The target is dihydrofolate reductase from Alphaproteobacteria, the enzyme that reduces dihydrofolate to tetrahydrofolate. The site combines helices, strands and loops, with aromatic side chains lying among acidic and other polar ones.

Target sequence: MPLFRAYMAVSADGYIARTDGSVDWLHDYDPVDFGYNDFYAGLGHIVMGRASYEQARGFGPDWHYAGKPCTVVTSQALSDLPAGVRTHPADFAALAQDLRQTTQGDVWLFGGAQLWAGFLSAGAVDRFELYVIPTLLGQGMPLLPKSQDVRLALHESETLTRGVMKLVYNVV

The binder is a nanobody, which starts as: EVQLVESGGGLVQAGGSLRLSCAASGSIRSILGMGWYRQAPGKQRVVVASIPYAIIKIYSNSVKGRFTISRDNAKNTVYLQMNSLKPEDTAVYYCWLKLLNEPQYWGQGTQVTVSS

Predicted structure:
Amino acid sequence: MPLFRAYMAVSADGYIARTDGSVDWLHDYDPVDFGYNDFYAGLGHIVMGRASYEQARGFGPDWHYAGKPCTVVTSQALSDLPAGVRTHPADFAALAQDLRQTTQGDVWLFGGAQLWAGFLSAGAVDRFELYVIPTLLGQGMPLLPKSQDVRLALHESETLTRGVMKLVYNVV
Amino acid sequence: EVQLVESGGGLVQAGGSLRLSCAASGSIRSILGMGWYRQAPGKQRVVVASIPYAIIKIYSNSVKGRFTISRDNAKNTVYLQMNSLKPEDTAVYYCWLKLLNEPQYWGQGTQVTVSS
């Protein structure tokens, strides 16, 4: 069965970006190995919110996620979709059921916060892989805005270089 | 206005090394990604190595293990260390920059030529 996985860096006080969306506070941690290549190799599908898709379209002239099927959660008809990209309405339970039946490998819940919240509400987030950066931002974009309590069980932890902590939690 | 200045290209024998640099200057508010692309004669521009968002690094398969991308955040500069160069690495290398809420930017390119 595929695991539905979130994969993200967070500040020690729980933010994924500054309030304006900038991620400059992460750049000093460039030498740290966040395990991205192994994480990505295990994926069979990527799910994005619309805003995250538009951001990812801007990562360069190429679609960086070619070779992995991708679903964009949106009610809008989008034009010029890269090969392997499709849309789905915001029926997270239906999408999760479909992906659990059809996906070989894990599902990356790419973001953003509305996507994660929707999948959490449908009980369809299996794992949070968090890289805690030893920086306090004081304010910013939280890991999860408005959400109910979600209980986690520790699956794995590792101290990385430069004081970064890898924490992998299963959702219980 | 943003300007990208590439340097470090040139002619090198196969098996040699080069280090490319690209400094971003001007109205730099928030960098989302930086990277290196290349275009060989008669071919399309393709990714070599990039840091497309935050701390994630992506390498094309043809350069994995030979090339290393890095950055110096204080100087808004991205580097490409190119080791074990091969004639098929011959291309114009372009710096790429993506800022928050802005169009992407390209440098003018620096020629790398690898001779047998």
């Amino acid at each position: 069965m595929p695991l539905f996985r979130a994969y993200m860096a967070v500040s020690a006080d729980g933010y994924i970006a500054r309030t304006d969306g900038s991620v400059d506070w992460l750049h000093d941690y460039d030498p740290v190995d966040f395990g991205y290549n192994d994480f990505y190799a295990g994926l069979g599908h990527i799910v994005m919110g619309r805003a995250s898709y538009e951001q990812a379209r801007g990562f360069g002239p190429d679609w960086h996620y070619a070779g992995k099927p991708c679903t964009v959660v949106t009610s809008q008809a989008l034009s010029d979709l890269p090969a392997g990209v499709r849309t789905h309405p915001a029926d997270f339970a239906a999408l999760a059921q479909d992906l659990r039946q059809t996906t070989q490998g894990d599902v990356w819940l790419f973001g953003g916060a509305q996507l994660w919240a929707g999948f959490l509400s449908a009980g369809a987030v299996d794992r949070f892989e968090l890289y805690v950066i030893p920086t306090l931002l004081g304010q910013g974009m939280p890991l999860l805005p408005k959400s109910q309590d979600v209980r986690l069980a520790l699956h794995e932890s590792e101290t990385l270089t430069r004081g970064v902590m890898k924490l992998v939690y299963n959702v219980v | 206005e943003v300007q990208l200045v590439e340097s470090g290209g040139g002619l090198v024998q196969a098996g040699g090394s080069l280090r490319l640099s690209c400094a971003a200057s001007g109205s730099i508010r928030s960098i989302l990604g930086m990277g290196w692309y290349r275009q060989a004669p008669g071919k399309q521009r393709v990714v070599v190595a990039s840091i497309p968002y935050a701390i994630i690094k992506i390498y094309s398969n043809s350069v994995k293990g030979r090339f290393t991308i890095s950055r110096d955040n204080a100087k808004n500069t991205v580097y490409l260390q190119m080791n074990s160069l091969k004639p098929e690495d011959t291309a114009v290398y372009y710096c790429w920059l993506k800022l928050l809420n802005e169009p992407q930017y390209w440098g003018q390119g620096t020629q790398v030529t690898v001779s047998s």

All structures and binding effects here are computed, and however reasonable they look, none has been measured. Numbering runs sequentially along each chain and follows no antibody scheme. Each design makes substitutions in the template, the best nanobody so far, and is compared with it.

The first design makes S30L in CDR1, where the serine grazes target S22. Predicted affinity falls, and the template stays. The leucine cannot be placed reliably, so its contacts offer no explanation.

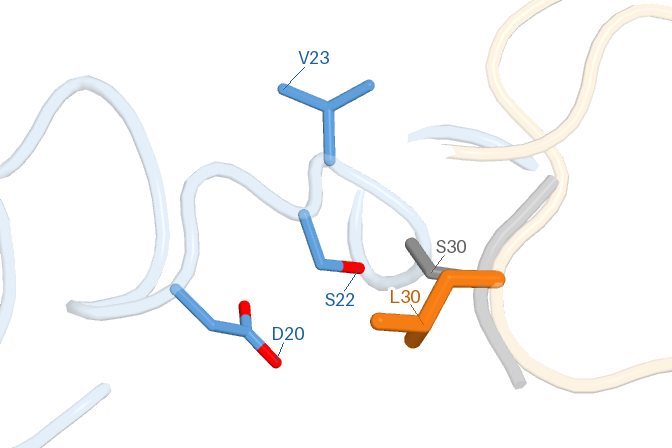
S30L beside target D20, S22 and V23, with the old side chain gray, the new one orange and the target residues blue. Each close-up shows one of several predicted models, with close polar atoms joined by dashes; the text follows the consensus of the predictions, so the two can differ.

Q104N shortens a CDR3 glutamine that lightly touches target G58, G60 and P61. The substitution is predicted to be tolerated, but brings no gain and is not kept. Asparagine still brushes both glycines, suggesting that the touch on P61 matters little.

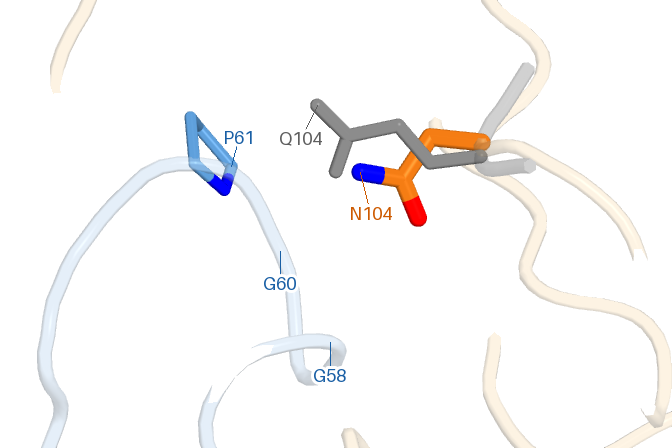
Q104N with target G58, G60 and P61.

S30Q returns to the CDR1 serine at the edge of target S22. It is predicted to be damaging and is dropped. Glutamine hydrogen-bonds to S22, but binder L100 loses its contact there, and the salt bridge to target D30 passes from binder K57 to R71. The longer side chain may displace more than it adds.

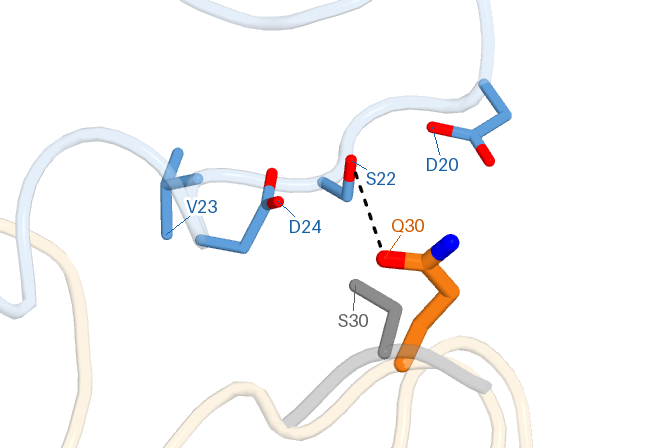
S30Q near target D20, S22, V23 and D24.

In CDR3, K98S replaces a lysine that just reaches target G58. Predicted affinity is essentially unchanged, and lysine stays. Serine hydrogen-bonds to the G58 backbone, perhaps only replacing a bond that water would otherwise supply.

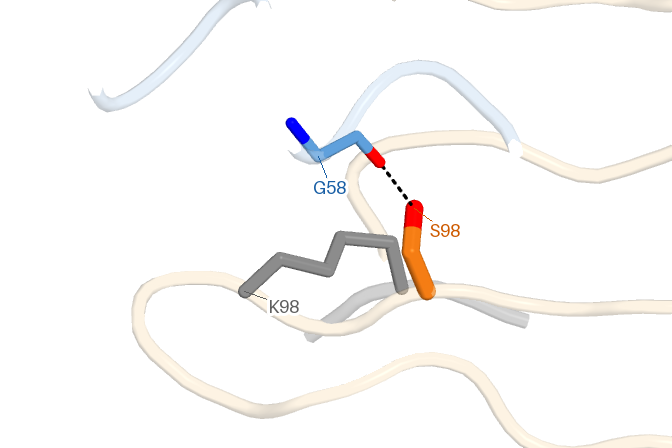
K98S next to target G58.

A54G removes a CDR2 methyl group from a residue in slight contact with target V23, L26 and H27. The change is predicted to be neutral and is not adopted. Glycine skims target L26, H27 and D30, while contacts gained and lost elsewhere may cancel out.

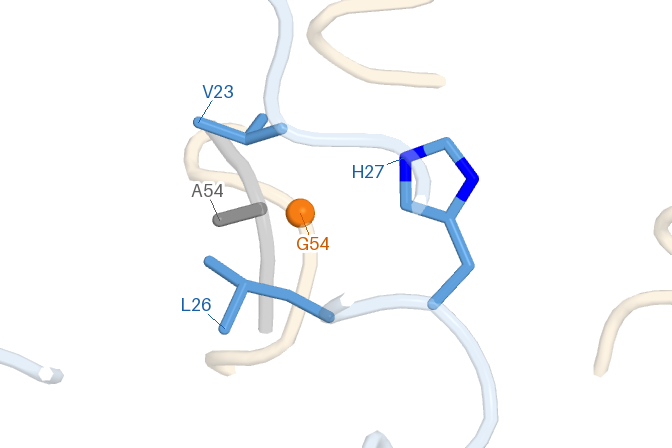
A54G alongside target V23, L26 and H27.

S30N puts a short amide in place of the serine bordering target S22. Predicted affinity holds steady, so the template is unchanged. Asparagine rests against S22 without dislodging binder L100. Taken with leucine and glutamine, this suggests that the position suits small, polar side chains.

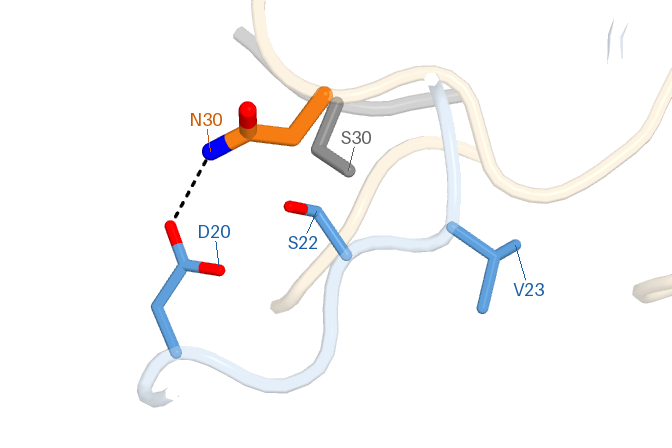
S30N with target D20, S22 and V23.

Y53M replaces a CDR2 tyrosine lying against target V23, Q55 and F59. Predicted affinity rises, and this design becomes the template. Methionine keeps F59 and reaches target Y36, W108 and F110. A flexible, nonpolar chain probably fits among these aromatic rings more easily than a rigid phenol. Binder L32 also meets F59, and binder I31 gains a backbone hydrogen bond to target H27.

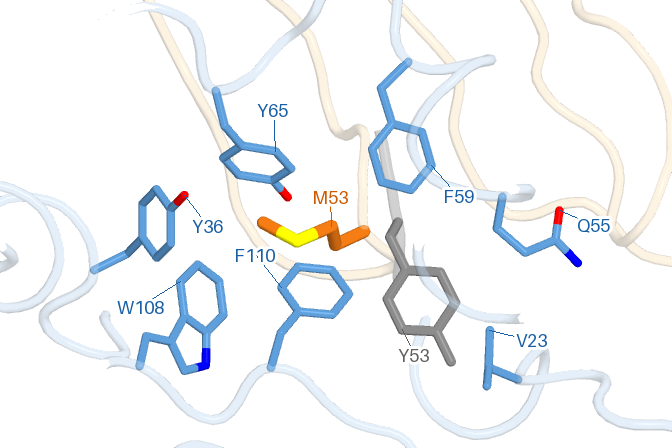
Y53M among target V23, Y36, Q55, F59, W108 and F110.

M53L exchanges that methionine, with its contacts to target Y36, F59, W108 and F110, for leucine. The substitution is predicted to be damaging, and methionine stays. Leucine retains only F59. Hydrophobicity alone seems insufficient, since the shorter, branched chain lacks methionine's reach.

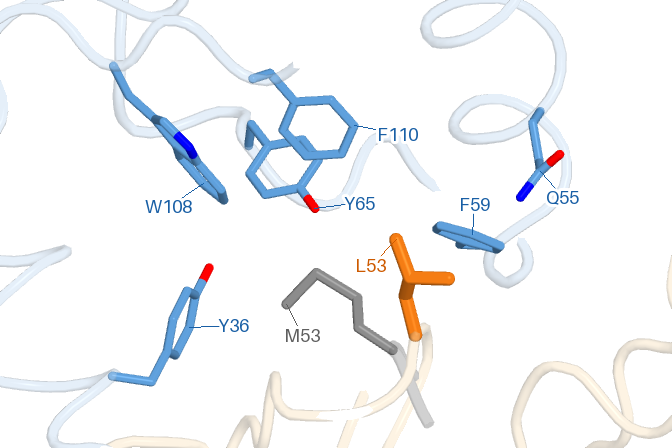
M53L among target Y36, F59, W108 and F110.

I31V trims a CDR1 isoleucine that leans on target H27 and hydrogen-bonds to it through its own backbone. Predicted affinity falls, and the design is set aside. Valine preserves both interactions, so the contacts do not explain the loss.

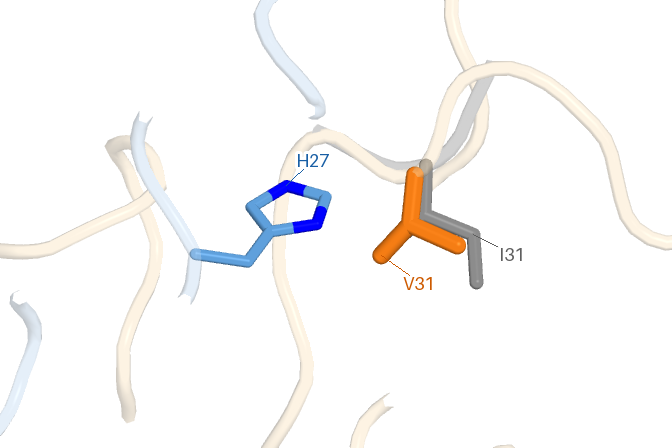
I31V beside target H27.

The next design combines L32Y, I58V and L99I, one in each CDR. Binder L32 contacts target F59, I58 sits against target Y36 and H64, and L99 grazes target Q55. Predicted affinity falls sharply, and none is kept. The tyrosine meets Q55 instead of F59, valine keeps both partners, and the new isoleucine makes no stable contact. Losing nonpolar contact with F59 may contribute, but the three effects cannot be separated.

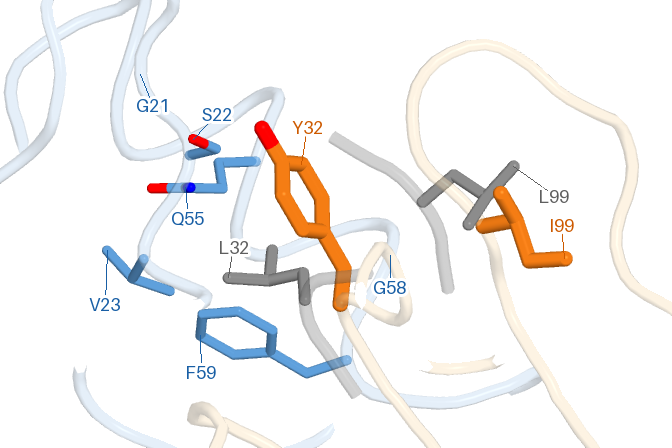
L32Y and L99I with target G21, S22, V23, Q55, G58 and F59.

I31N, I51L and A54P also come together. Binder I31 touches and hydrogen-bonds to target H27, I51 brushes target D30, and A54 now rests on target V23 and L26. The combination is predicted to be advantageous and becomes the template. Asparagine keeps the backbone bond, while leucine and proline keep their predecessors' partners. Elsewhere, binder R29 meets target D24, binder S50 hydrogen-bonds to target H64, and the backbone of binder I55 bonds to target Y7, although M53 leaves target Y36 and F59. Proline may stiffen CDR2 in a useful shape, but no single substitution can take the credit.

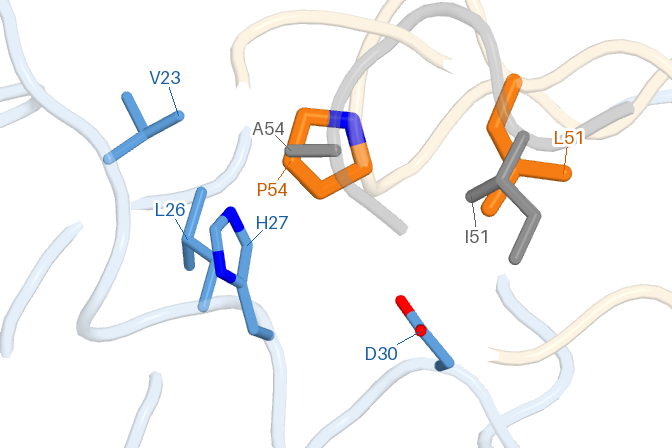
A54P and I51L near target V23, L26, H27 and D30.

P52L replaces a CDR2 proline set against target F59 and H64. Predicted affinity rises, and leucine joins the template. It touches the same pair, while binder R45, S50 and L51 gain contacts with target P61, H64 and D30, respectively. The larger nonpolar side chain and freer backbone may seat the loop better, even though M53 loses target F110 and I55 loses its bond to target Y7.

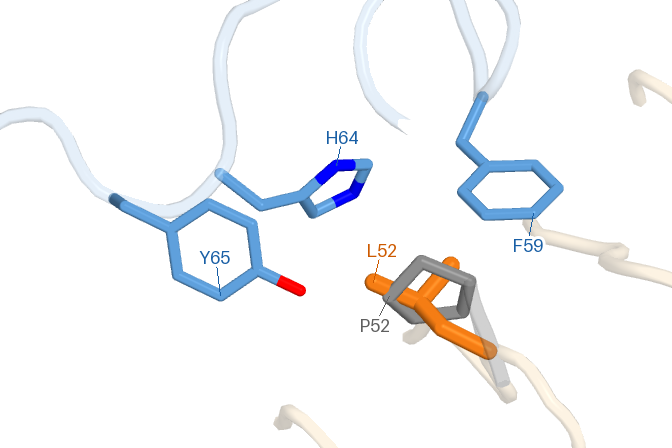
P52L with target F59, H64 and Y65.

N31V changes the CDR1 asparagine whose backbone bonds to target H27. It is predicted to be damaging, so asparagine remains. Valine only skims target V23 and H27, the bond disappears, and binder I55 loses target Y7 and M8. Valine has now fared worse than both isoleucine and asparagine. Because it kept the bond earlier, a subtler effect on loop shape may be involved.

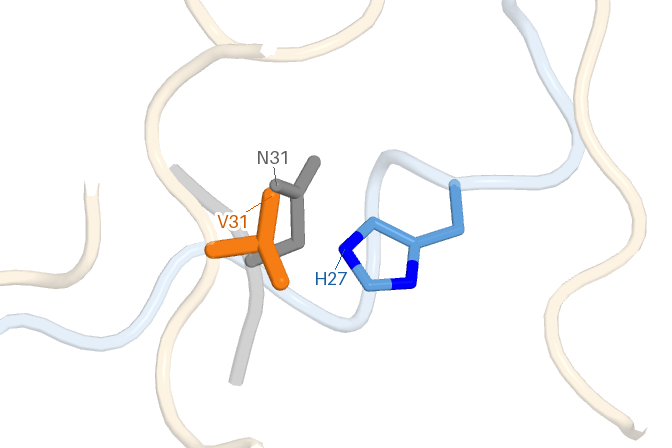
N31V next to target H27.

Another design joins N31L, I55F and K98S. In the template, N31 bonds to target H27, I55 nestles among target Y7, M8, A9, F34 and Y131, and K98 lies against target F59. The set is predicted to be severely damaging and is discarded. Leucine has no lasting contact, phenylalanine loses Y131, and serine bonds to the backbone of target G58 and F59. Binder R45 and S50 also lose target P61 and H64. K98S alone was neutral on an earlier template, which tentatively points to the other two substitutions.

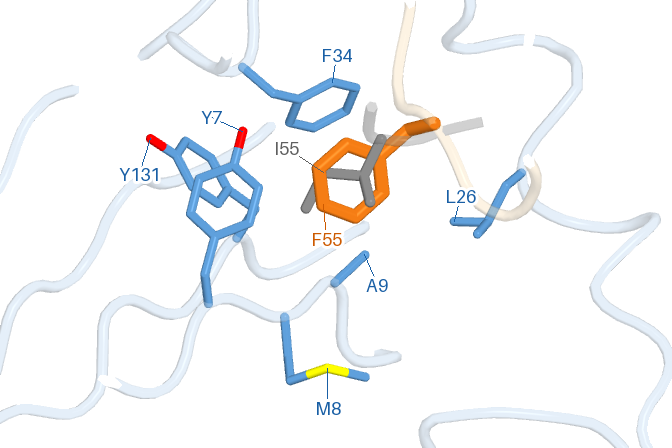
I55F among target Y7, M8, A9, L26, F34 and Y131.

I28L, N31V and L51G alter an isoleucine that grazes target H27, the asparagine bonded to H27, and a leucine resting on target D30. Predicted affinity falls steeply, and the template stands. The new leucine still grazes H27, valine loses the bond, and glycine makes no steady contact. Binder R45 and S50 again lose target P61 and H64. N31V is unfavorable alone, and glycine may add to the cost by loosening CDR2, though its effect is not isolated.

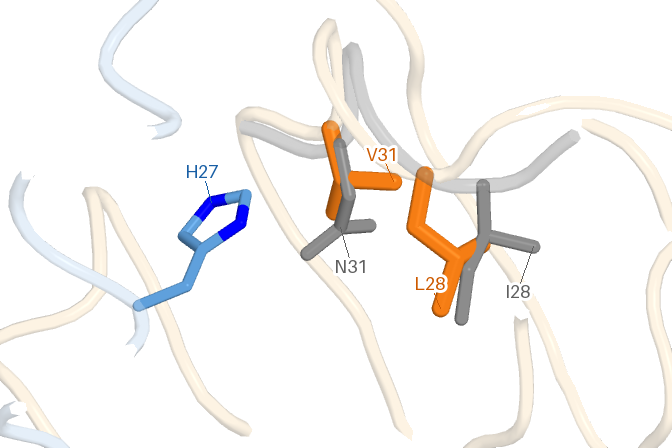
N31V and I28L beside target H27.

The best design carries I31N, I51L, P52L, Y53M and A54P. Its predicted affinity is far above that of the starting nanobody, and its interface is modelled with confidence.

Final sequence: EVQLVESGGGLVQAGGSLRLSCAASGSIRSNLGMGWYRQAPGKQRVVVASLLMPIIKIYSNSVKGRFTISRDNAKNTVYLQMNSLKPEDTAVYYCWLKLLNEPQYWGQGTQVTVSS

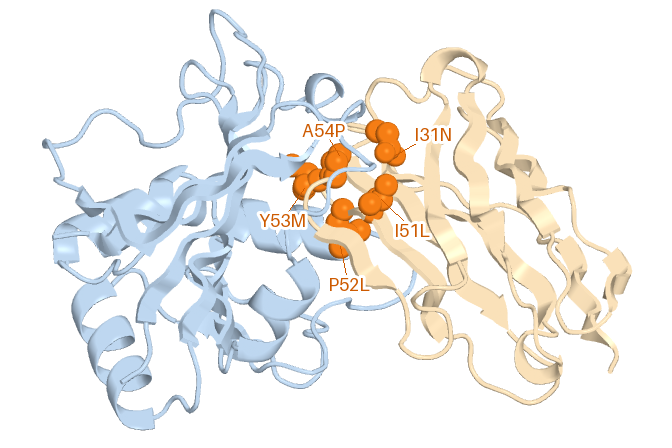
The whole final complex, with the target pale blue, the binder pale orange and the side chains that differ from the start as orange spheres.

For this target, the predictions favor a largely nonpolar CDR2 fitted against the site's aromatic residues. Leucine at binder position 52 covers target F59 and H64. Methionine at 53 is preferred to tyrosine or leucine, although it ends up contacting only F59. Binder P54 rests on target L26, I55 reaches target Y7, M8, A9, F34 and Y131, and I56 and I58 meet target Y36. Binder L32, W96 and K98 add further cover for F59.

Around this core, the favored design makes polar contacts: the N31 backbone with target H27, S50 with target H64, and salt bridges from R45 and R71 to target D62 and D30. Binder N31, L51 and P54 are supported as a gain only as a set. The predictions favor keeping binder position 30 small and polar and avoiding valine at 31. On the weaker evidence of combined substitutions, they also discourage tyrosine at 32, glycine at 51 and phenylalanine at 55. An added hydrogen bond, as with S30Q or K98S, is not in itself enough to raise predicted affinity.